# Antibody Fv design against a Staphylococcus cupin domain-containing protein

Target, the Staphylococcus cupin domain-containing protein (residues unprefixed): MDYNIRLKILKSGSEKLEEEVISFNDFYDEQRQMSQVHWLYRDTDSRSASAAIVHYKKGGYSPEHFHTGFELIYMLEGEMETSQGKVRSGEIIYFDPETSHSFYTNTGCIALITWGATVVPSKERTDLN

Starting Fv (heavy H: and light L:, each numbered sequentially): VH: QVQLVQSGAEVKKPGASVKVSCKASGYTFTGYDYSWVRQAPGQGLEWMGVILSPSLKPYAQKLQGRVTMTTDTSTSTAYMELRSLRSDDTAVYYCARGPKPGFNVWGQGTTVTVSS VL: DIQMTQSPSSLSASVGDRVTITCRASEDIGNFLSWYQQKPGKAPKLLIYAFGERPTGVPSRFSGSGSGTDFTLTISSLQPEDFATYYCQQSLLPKTFGQGTKLEIK

The two are predicted to dock like this:
Amino acid sequence: MDYNIRLKILKSGSEKLEEEVISFNDFYDEQRQMSQVHWLYRDTDSRSASAAIVHYKKGGYSPEHFHTGFELIYMLEGEMETSQGKVRSGEIIYFDPETSHSFYTNTGCIALITWGATVVPSKERTDLN
Amino acid sequence: QVQLVQSGAEVKKPGASVKVSCKASGYTFTGYDYSWVRQAPGQGLEWMGVILSPSLKPYAQKLQGRVTMTTDTSTSTAYMELRSLRSDDTAVYYCARGPKPGFNVWGQGTTVTVSS
Amino acid sequence: DIQMTQSPSSLSASVGDRVTITCRASEDIGNFLSWYQQKPGKAPKLLIYAFGERPTGVPSRFSGSGSGTDFTLTISSLQPEDFATYYCQQSLLPKTFGQGTKLEIK
């Protein structure tokens, strides 16, 4: 990953803007779209908006999942294949609330993703007893 | 109970096609992806492809052009069709539910024999 | 495609033995590695996912470890029902399995 040089994250501070360095969680979770995440903001409330810088390894994918709020994806690096077409570096795609989608990436990718509400998995089951 | 039940064994000649069904029960079919995995006699497991959604179905490169995977949500059934069969397509074909957590539910397997 | 190489290809062991099977990926796969057990005539059964997580119902004698490219399945004390073939699998697309390790009774 070579994105830190090209992306500067600034957070509003009490007296001046503060620079934030990307720090991905080393957590890949198939239930969480097989991604490393650097949260910009989030809350545990299911109706709260969130945003992150998200990294998918080459061959990473997300099974079909349902969004209760808007989702916006700005592709910073690489590409992804969605059910409705390819999203390339420099492009933005956004999804209306209450829609479902899936994707995969042949190249790997880094994106800015915002969610209008917590993502809810489409009709999931828990592990077998 | 959560299960995947596959259609019965098939015997085919080279050049024919086979379509294997995989019916889910005991859970809500949508929200999971469905992969197909095959195993030739005495050999290891070979992943064939996955259905992520009706319009997004990555296949193994060696099978590209010969395989089609579909779902029918009204019957909770996944399908795999393999065309232009060859003798080295003789295998047991499994469907498997993923990705959560991994392939935790498998069909019982469908033996497809392609005799020259 | 990411190649998964298991070692050994076969192994003889006795009930009560500690057994270790290794799996090496041709490139970094993060934690997207699973282990499966398969008995003759049966579908594979998931033993380990996310390299070290054990699904509900899998006995605690099965454990996984590793990182990145090198992964290990350990069976701490073999039971009679553990004689089977074991496969590792990486979950990035296209998904790939190791060639298998056959564990036989000595």

All structures and binding outcomes here are computer predictions, not measurements.

## 1. Candidate at H:100, L:32 and L:95

The substitutions are K to R at position H:100, F to E at L:32 and K to L at L:95. The modelled interaction gets weaker, so the starting design remains the current lead. In a shifted pose, H:R100 in CDR-H3 reaches M34, G59 and Y61. However, L:E32 gives up the aromatic packing on M34, and L:L95 loses the lysine's hydrogen bond and packing with Y61. These light-chain losses may outweigh the gains.

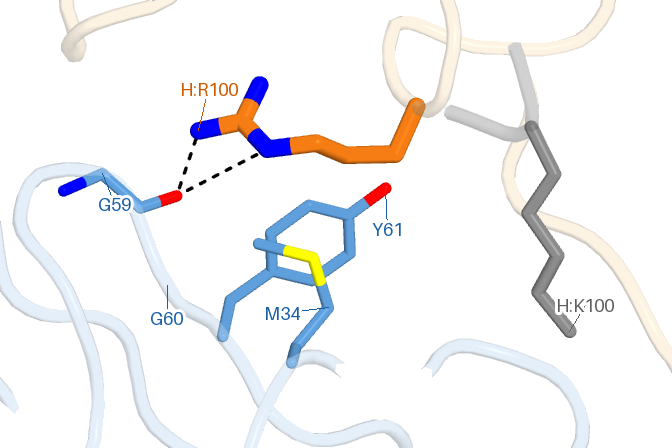
K to R at H:100 near M34, G59 and Y61, with the old binder overlaid on the new pose (old side chain gray, new orange, target blue). Dashes in these pictures mark polar contacts in a single prediction; only those that persist from model to model count as bonds in the text.

## 2. Candidate at H:56, H:99 and H:101

Changing L to D at position H:56, P to N at H:99 and P to F at H:101 brings a large predicted loss. No reliable binding arrangement emerges. In the current lead, H:L56 of CDR-H2 rests against E81, T82, S102, F103 and Y104. Aspartate would remove that nonpolar surface and put a negative charge near E81, though replacing both CDR-H3 prolines could also matter.

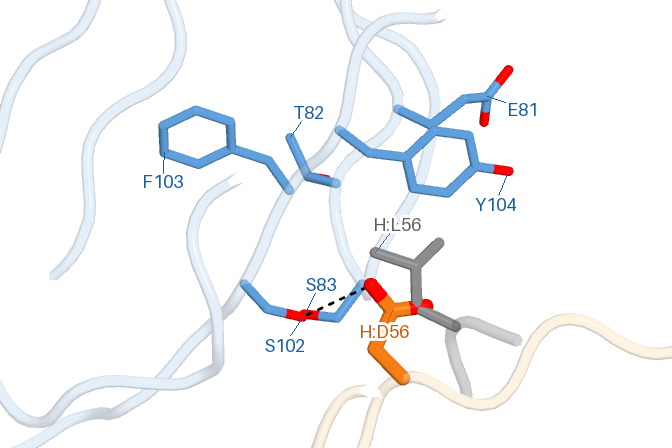
L to D at H:56 beside E81, T82, F103 and Y104.

## 3. Candidate at H:53 and H:99

With S to L at position H:53 and P to L at H:99, the Fv is far less likely to bind, by the model. Its placement becomes uncertain. H:S53 only grazes E64, S83 and S102, a polar spot that may not accommodate leucine. H:P99 lies against P63, but its share of the loss cannot be separated.

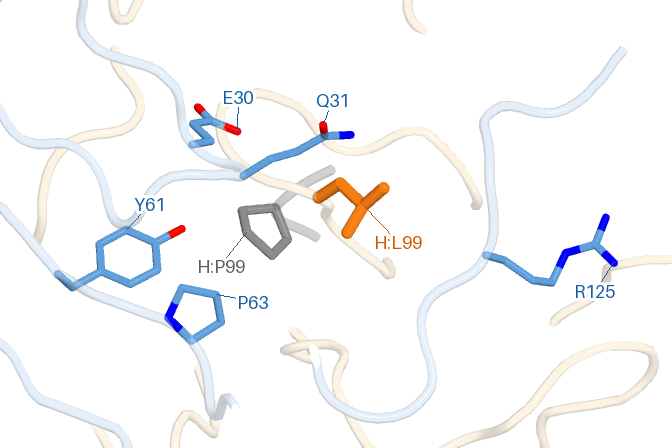
P to L at H:99 near Y61 and P63, overlaid on the earlier pose.

## 4. Candidate at H:101 and L:92

This candidate changes P to H at position H:101 and L to F at L:92. The modelled interaction gets stronger, and it becomes the current lead. L:F92 in CDR-L3 keeps the leucine's contacts with K57 and G59 and adds M34 and G60, plausibly because a flat ring suits methionine and exposed glycine backbone. The pose shifts, and L:E27 replaces L:D28 as the salt-bridge partner of K57. H:H101 makes no lasting contact, though an indirect contribution is possible.

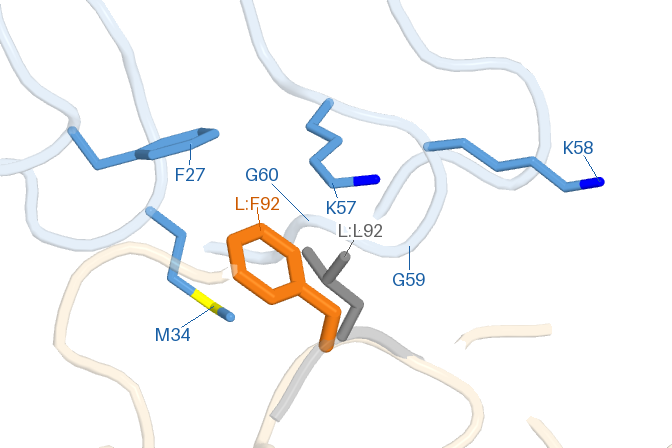
L to F at L:92 among M34, K57, G59 and G60.

## 5. Candidate at H:31, H:58 and L:31

Together, G to D at position H:31, P to A at H:58 and N to Y at L:31 are computed to be strongly unfavorable. H:D31 finds no stable partner, while H:A58 still contacts Y104. In CDR-L1, packing on Y28 gives way to a glancing contact between L:Y31 and F27. The pose moves and the L:E27 salt bridge to K57 breaks, which may explain part of the loss.

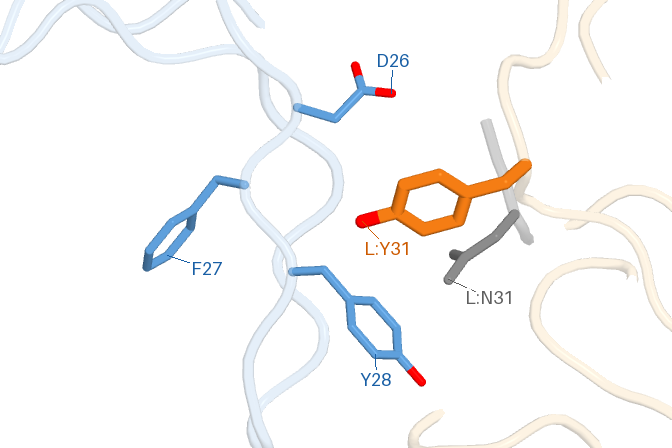
N to Y at L:31 near D26, F27 and Y28.

## 6. Candidate at H:100 and L:31

Pairing K to N at position H:100 with N to Y at L:31 leaves predicted binding about the same, and the current lead stays. H:N100 keeps the contact with P63, adds M34 and Y61, and hydrogen-bonds to the R32 backbone. L:Y31 leaves Y28 for F27 and D29, hydrogen-bonding to the latter. The richer contacts do not explain the flat result.

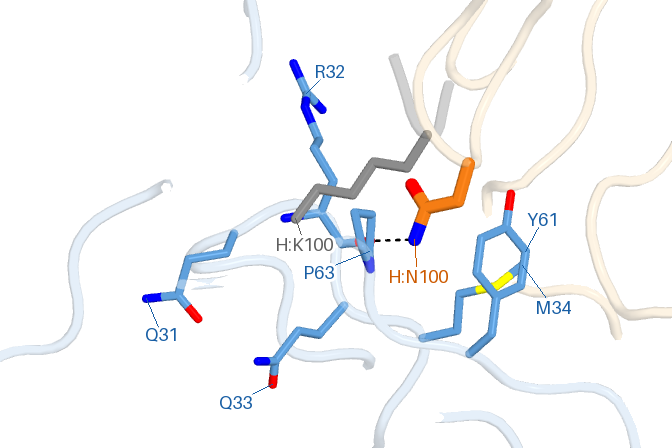
K to N at H:100 near R32, M34, Y61 and P63.

## 7. Candidate at H:99, H:100 and H:104

In CDR-H3, P to D at position H:99, K to R at H:100 and N to D at H:104 make the modelled interaction much weaker. No dependable pose is found. In the current lead, H:P99 and H:N104 lie against L128, and H:N104 hydrogen-bonds to the D127 backbone. Aspartate at H:104 lacks a side-chain hydrogen-bond donor and could repel D127, but the cause is not isolated.

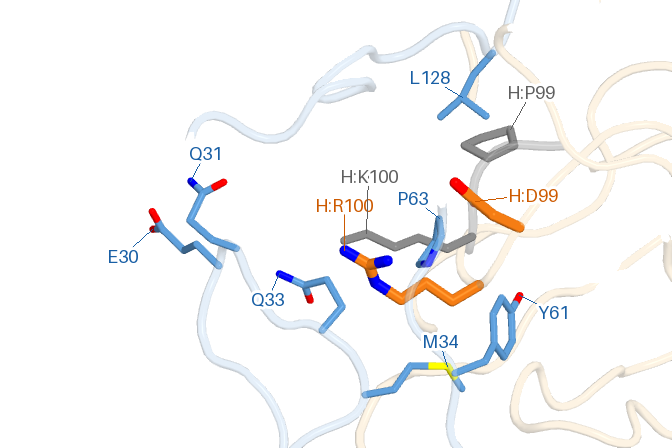
P to D at H:99 and K to R at H:100 near Y61, P63 and L128, overlaid on the earlier pose.

## 8. Candidate at H:99, H:100 and L:95

Combining P to D at position H:99, K to N at H:100 and K to M at L:95 gives a predicted gain. All three carry forward into the current lead.

H:D99 trades packing on L128 for a salt bridge with R32 and a hydrogen bond to T126. H:N100 hydrogen-bonds to the R32 backbone and packs on R32, M34 and Y61, while L:M95 stays against Y61 without the lysine's hydrogen bond. CDR-H1 also engages the target's C-terminal loop: H:G31 and E124 bond through their backbones, and H:D33 pairs with K123.

An acid beside a neutral amide plausibly suits the positive R32. Since H:D99 also appears in candidate 7 and H:N100 in candidate 6, the benefit seems to depend on the combination.

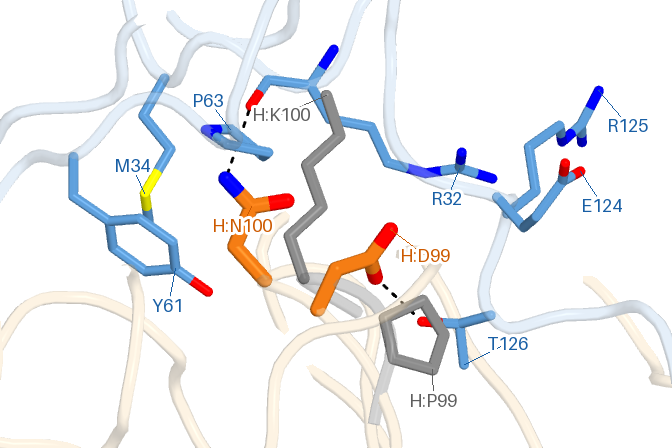
P to D at H:99 and K to N at H:100 near R32, M34, Y61 and T126.

## 9. Candidate at H:55, L:31 and L:32

Binding is predicted to weaken sharply with S to D at position H:55, N to Y at L:31 and F to A at L:32. H:D55 still touches S83 but loses the serine's hydrogen bond to its backbone. L:A32 barely reaches M34, and L:Y31 settles on Q33. The pose shifts, breaking the salt bridges to R32 and K123.

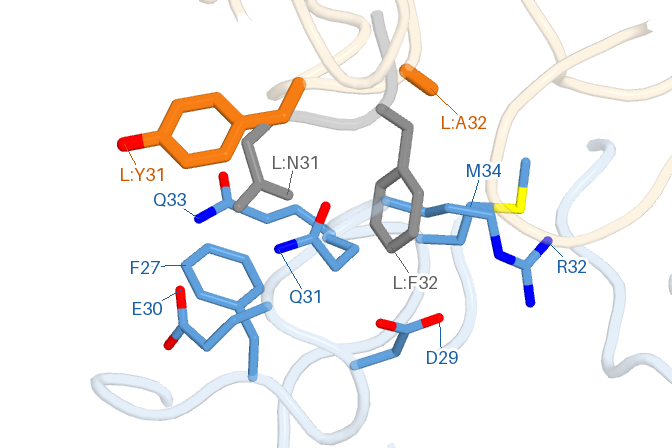
N to Y at L:31 and F to A at L:32 near Q33 and M34.

## 10. Candidate at L:31 and L:91

Substituting N to Y at position L:31 and S to N at L:91 is computed to be unfavorable. L:Y31 gains packing on Y28, while L:N91, like the serine, only brushes M34 and Y61. Neither local change explains the result. The cost may lie in CDR-H1, which loses hold of K123 and E124.

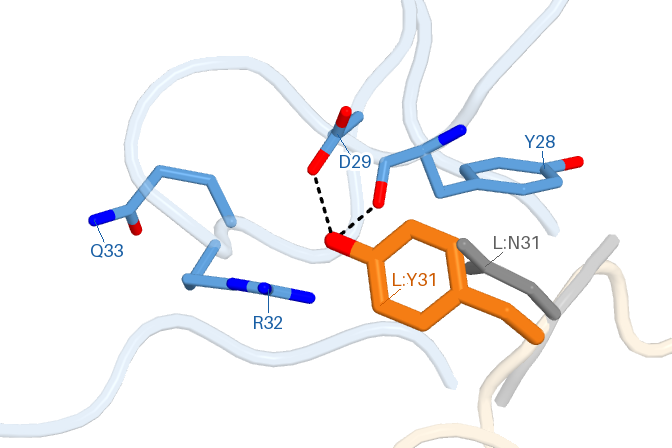
N to Y at L:31 near Y28 and D29.

## 11. Candidate at H:31, H:33 and L:31

After G to D at position H:31, D to P at H:33 and N to Y at L:31, the Fv is less likely to bind, by the model. H:D31 takes over the K123 salt bridge, H:P33 has no persistent partner, and L:Y31 rests on F27. The hydrogen bonds to E124 and T126 disappear, suggesting that charge pairing alone does not secure this loop.

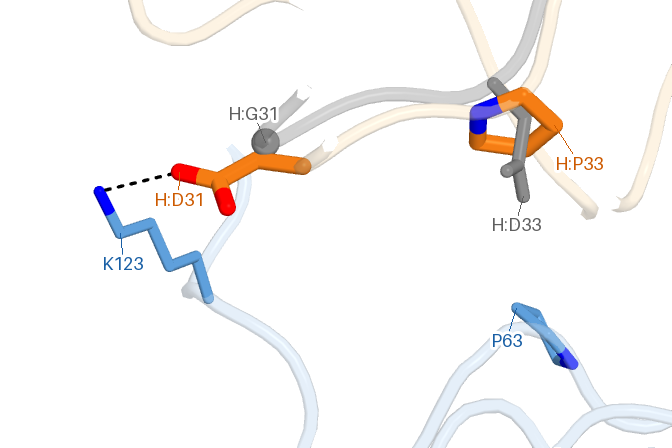
G to D at H:31 and D to P at H:33 near P63 and K123.

## 12. Candidate at L:31 and L:32

A predicted loss follows N to Y at position L:31 and F to A at L:32. L:Y31 contacts D26 and hydrogen-bonds to the F27 backbone, but the short L:A32 leaves M34, and CDR-H1 releases K123 and E124. Candidate 9 differs only by H:D55 and fares worse still, which supports keeping serine there.

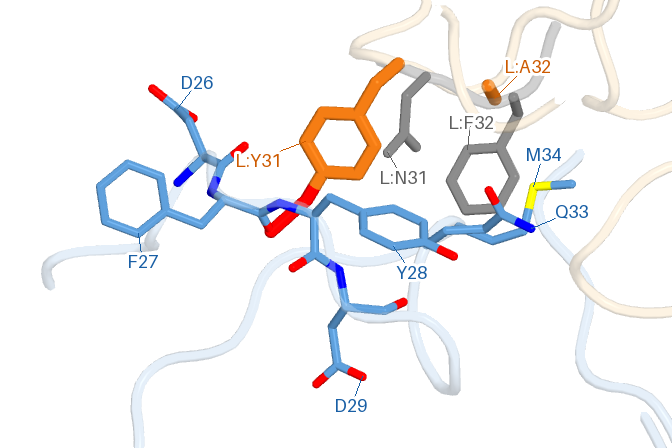
N to Y at L:31 and F to A at L:32 near D26, F27 and M34.

## 13. Candidate at H:56 and H:103

The modelled interaction gets far weaker with L to Y at position H:56 and F to L at H:103. The model cannot place this Fv with confidence. Tyrosine may be too bulky for the leucine's site against E81, T82, S83, S102 and Y104. H:F103 has no stable target contact, but replacing it could disturb the support of CDR-H3.

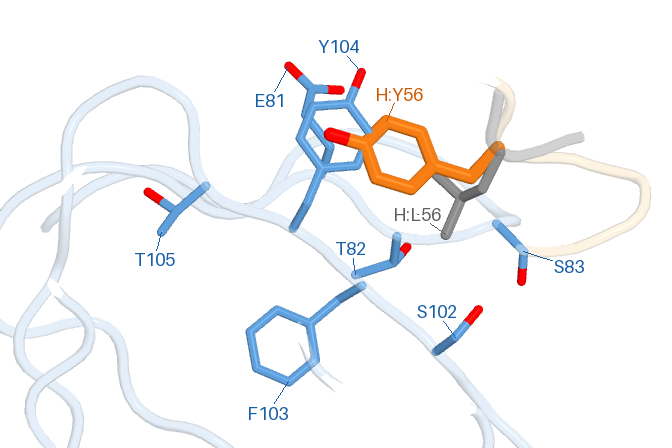
L to Y at H:56 near E81, T82, S102 and Y104, overlaid on the earlier pose.

## 14. Candidate at H:33, L:31 and L:91

Taken together, D to P at position H:33, N to Y at L:31 and S to N at L:91 produce a predicted loss. H:P33 exchanges the K123 salt bridge for packing on P63, L:Y31 meets Y28, and L:N91 remains peripheral. Hydrogen bonds to E124 and T126 are lost, again pointing to a looser grip on the C-terminal loop.

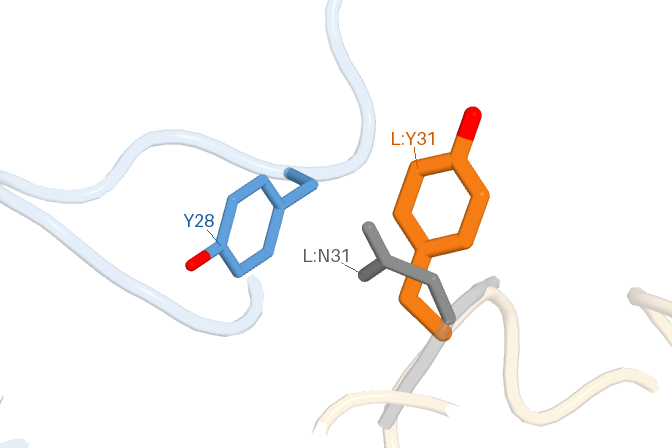
N to Y at L:31 beside Y28.

## The resulting design

Candidate 8 is best overall, with a confidently modelled interface and stronger predicted binding than the start. It carries H:D99, H:N100, H:H101, L:F92 and L:M95.

Final Fv: VH: QVQLVQSGAEVKKPGASVKVSCKASGYTFTGYDYSWVRQAPGQGLEWMGVILSPSLKPYAQKLQGRVTMTTDTSTSTAYMELRSLRSDDTAVYYCARGDNHGFNVWGQGTTVTVSS VL: DIQMTQSPSSLSASVGDRVTITCRASEDIGNFLSWYQQKPGKAPKLLIYAFGERPTGVPSRFSGSGSGTDFTLTISSLQPEDFATYYCQQSFLPMTFGQGTKLEIK

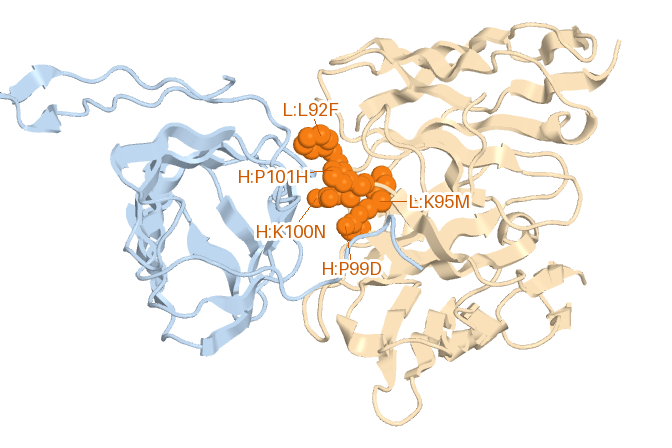
The final complex, with the target pale blue, the binder pale orange and substituted side chains as orange spheres.

## What this target wants

The predictions favor nonpolar cover over M34, G59, Y61 and Y104. That means aromatic rings at L:32 and L:92 against M34, and aliphatic side chains at H:52, L:93 and L:95 against Y61. H:L56 and H:P58 cover Y104, with H:S55 hydrogen-bonding to the S83 backbone nearby.

They also favor acids facing the target's basic residues: H:D99 for R32, H:D33 for K123 and L:E27 for K57. The polar H:N100 and H:H101 hydrogen-bond to R32, while H:G31 and H:N104 hold the backbone of the C-terminal loop.

The predictions argue against aspartate at H:55 and, from combined substitutions only, against aspartate or tyrosine at H:56, losing the ring at L:32, aspartate at H:31 and proline at H:33. Tyrosine at L:31 finds varying partners but never accompanies a predicted gain, so extra peripheral contacts appear less valuable than preserving the hold on R32, K123 and E124.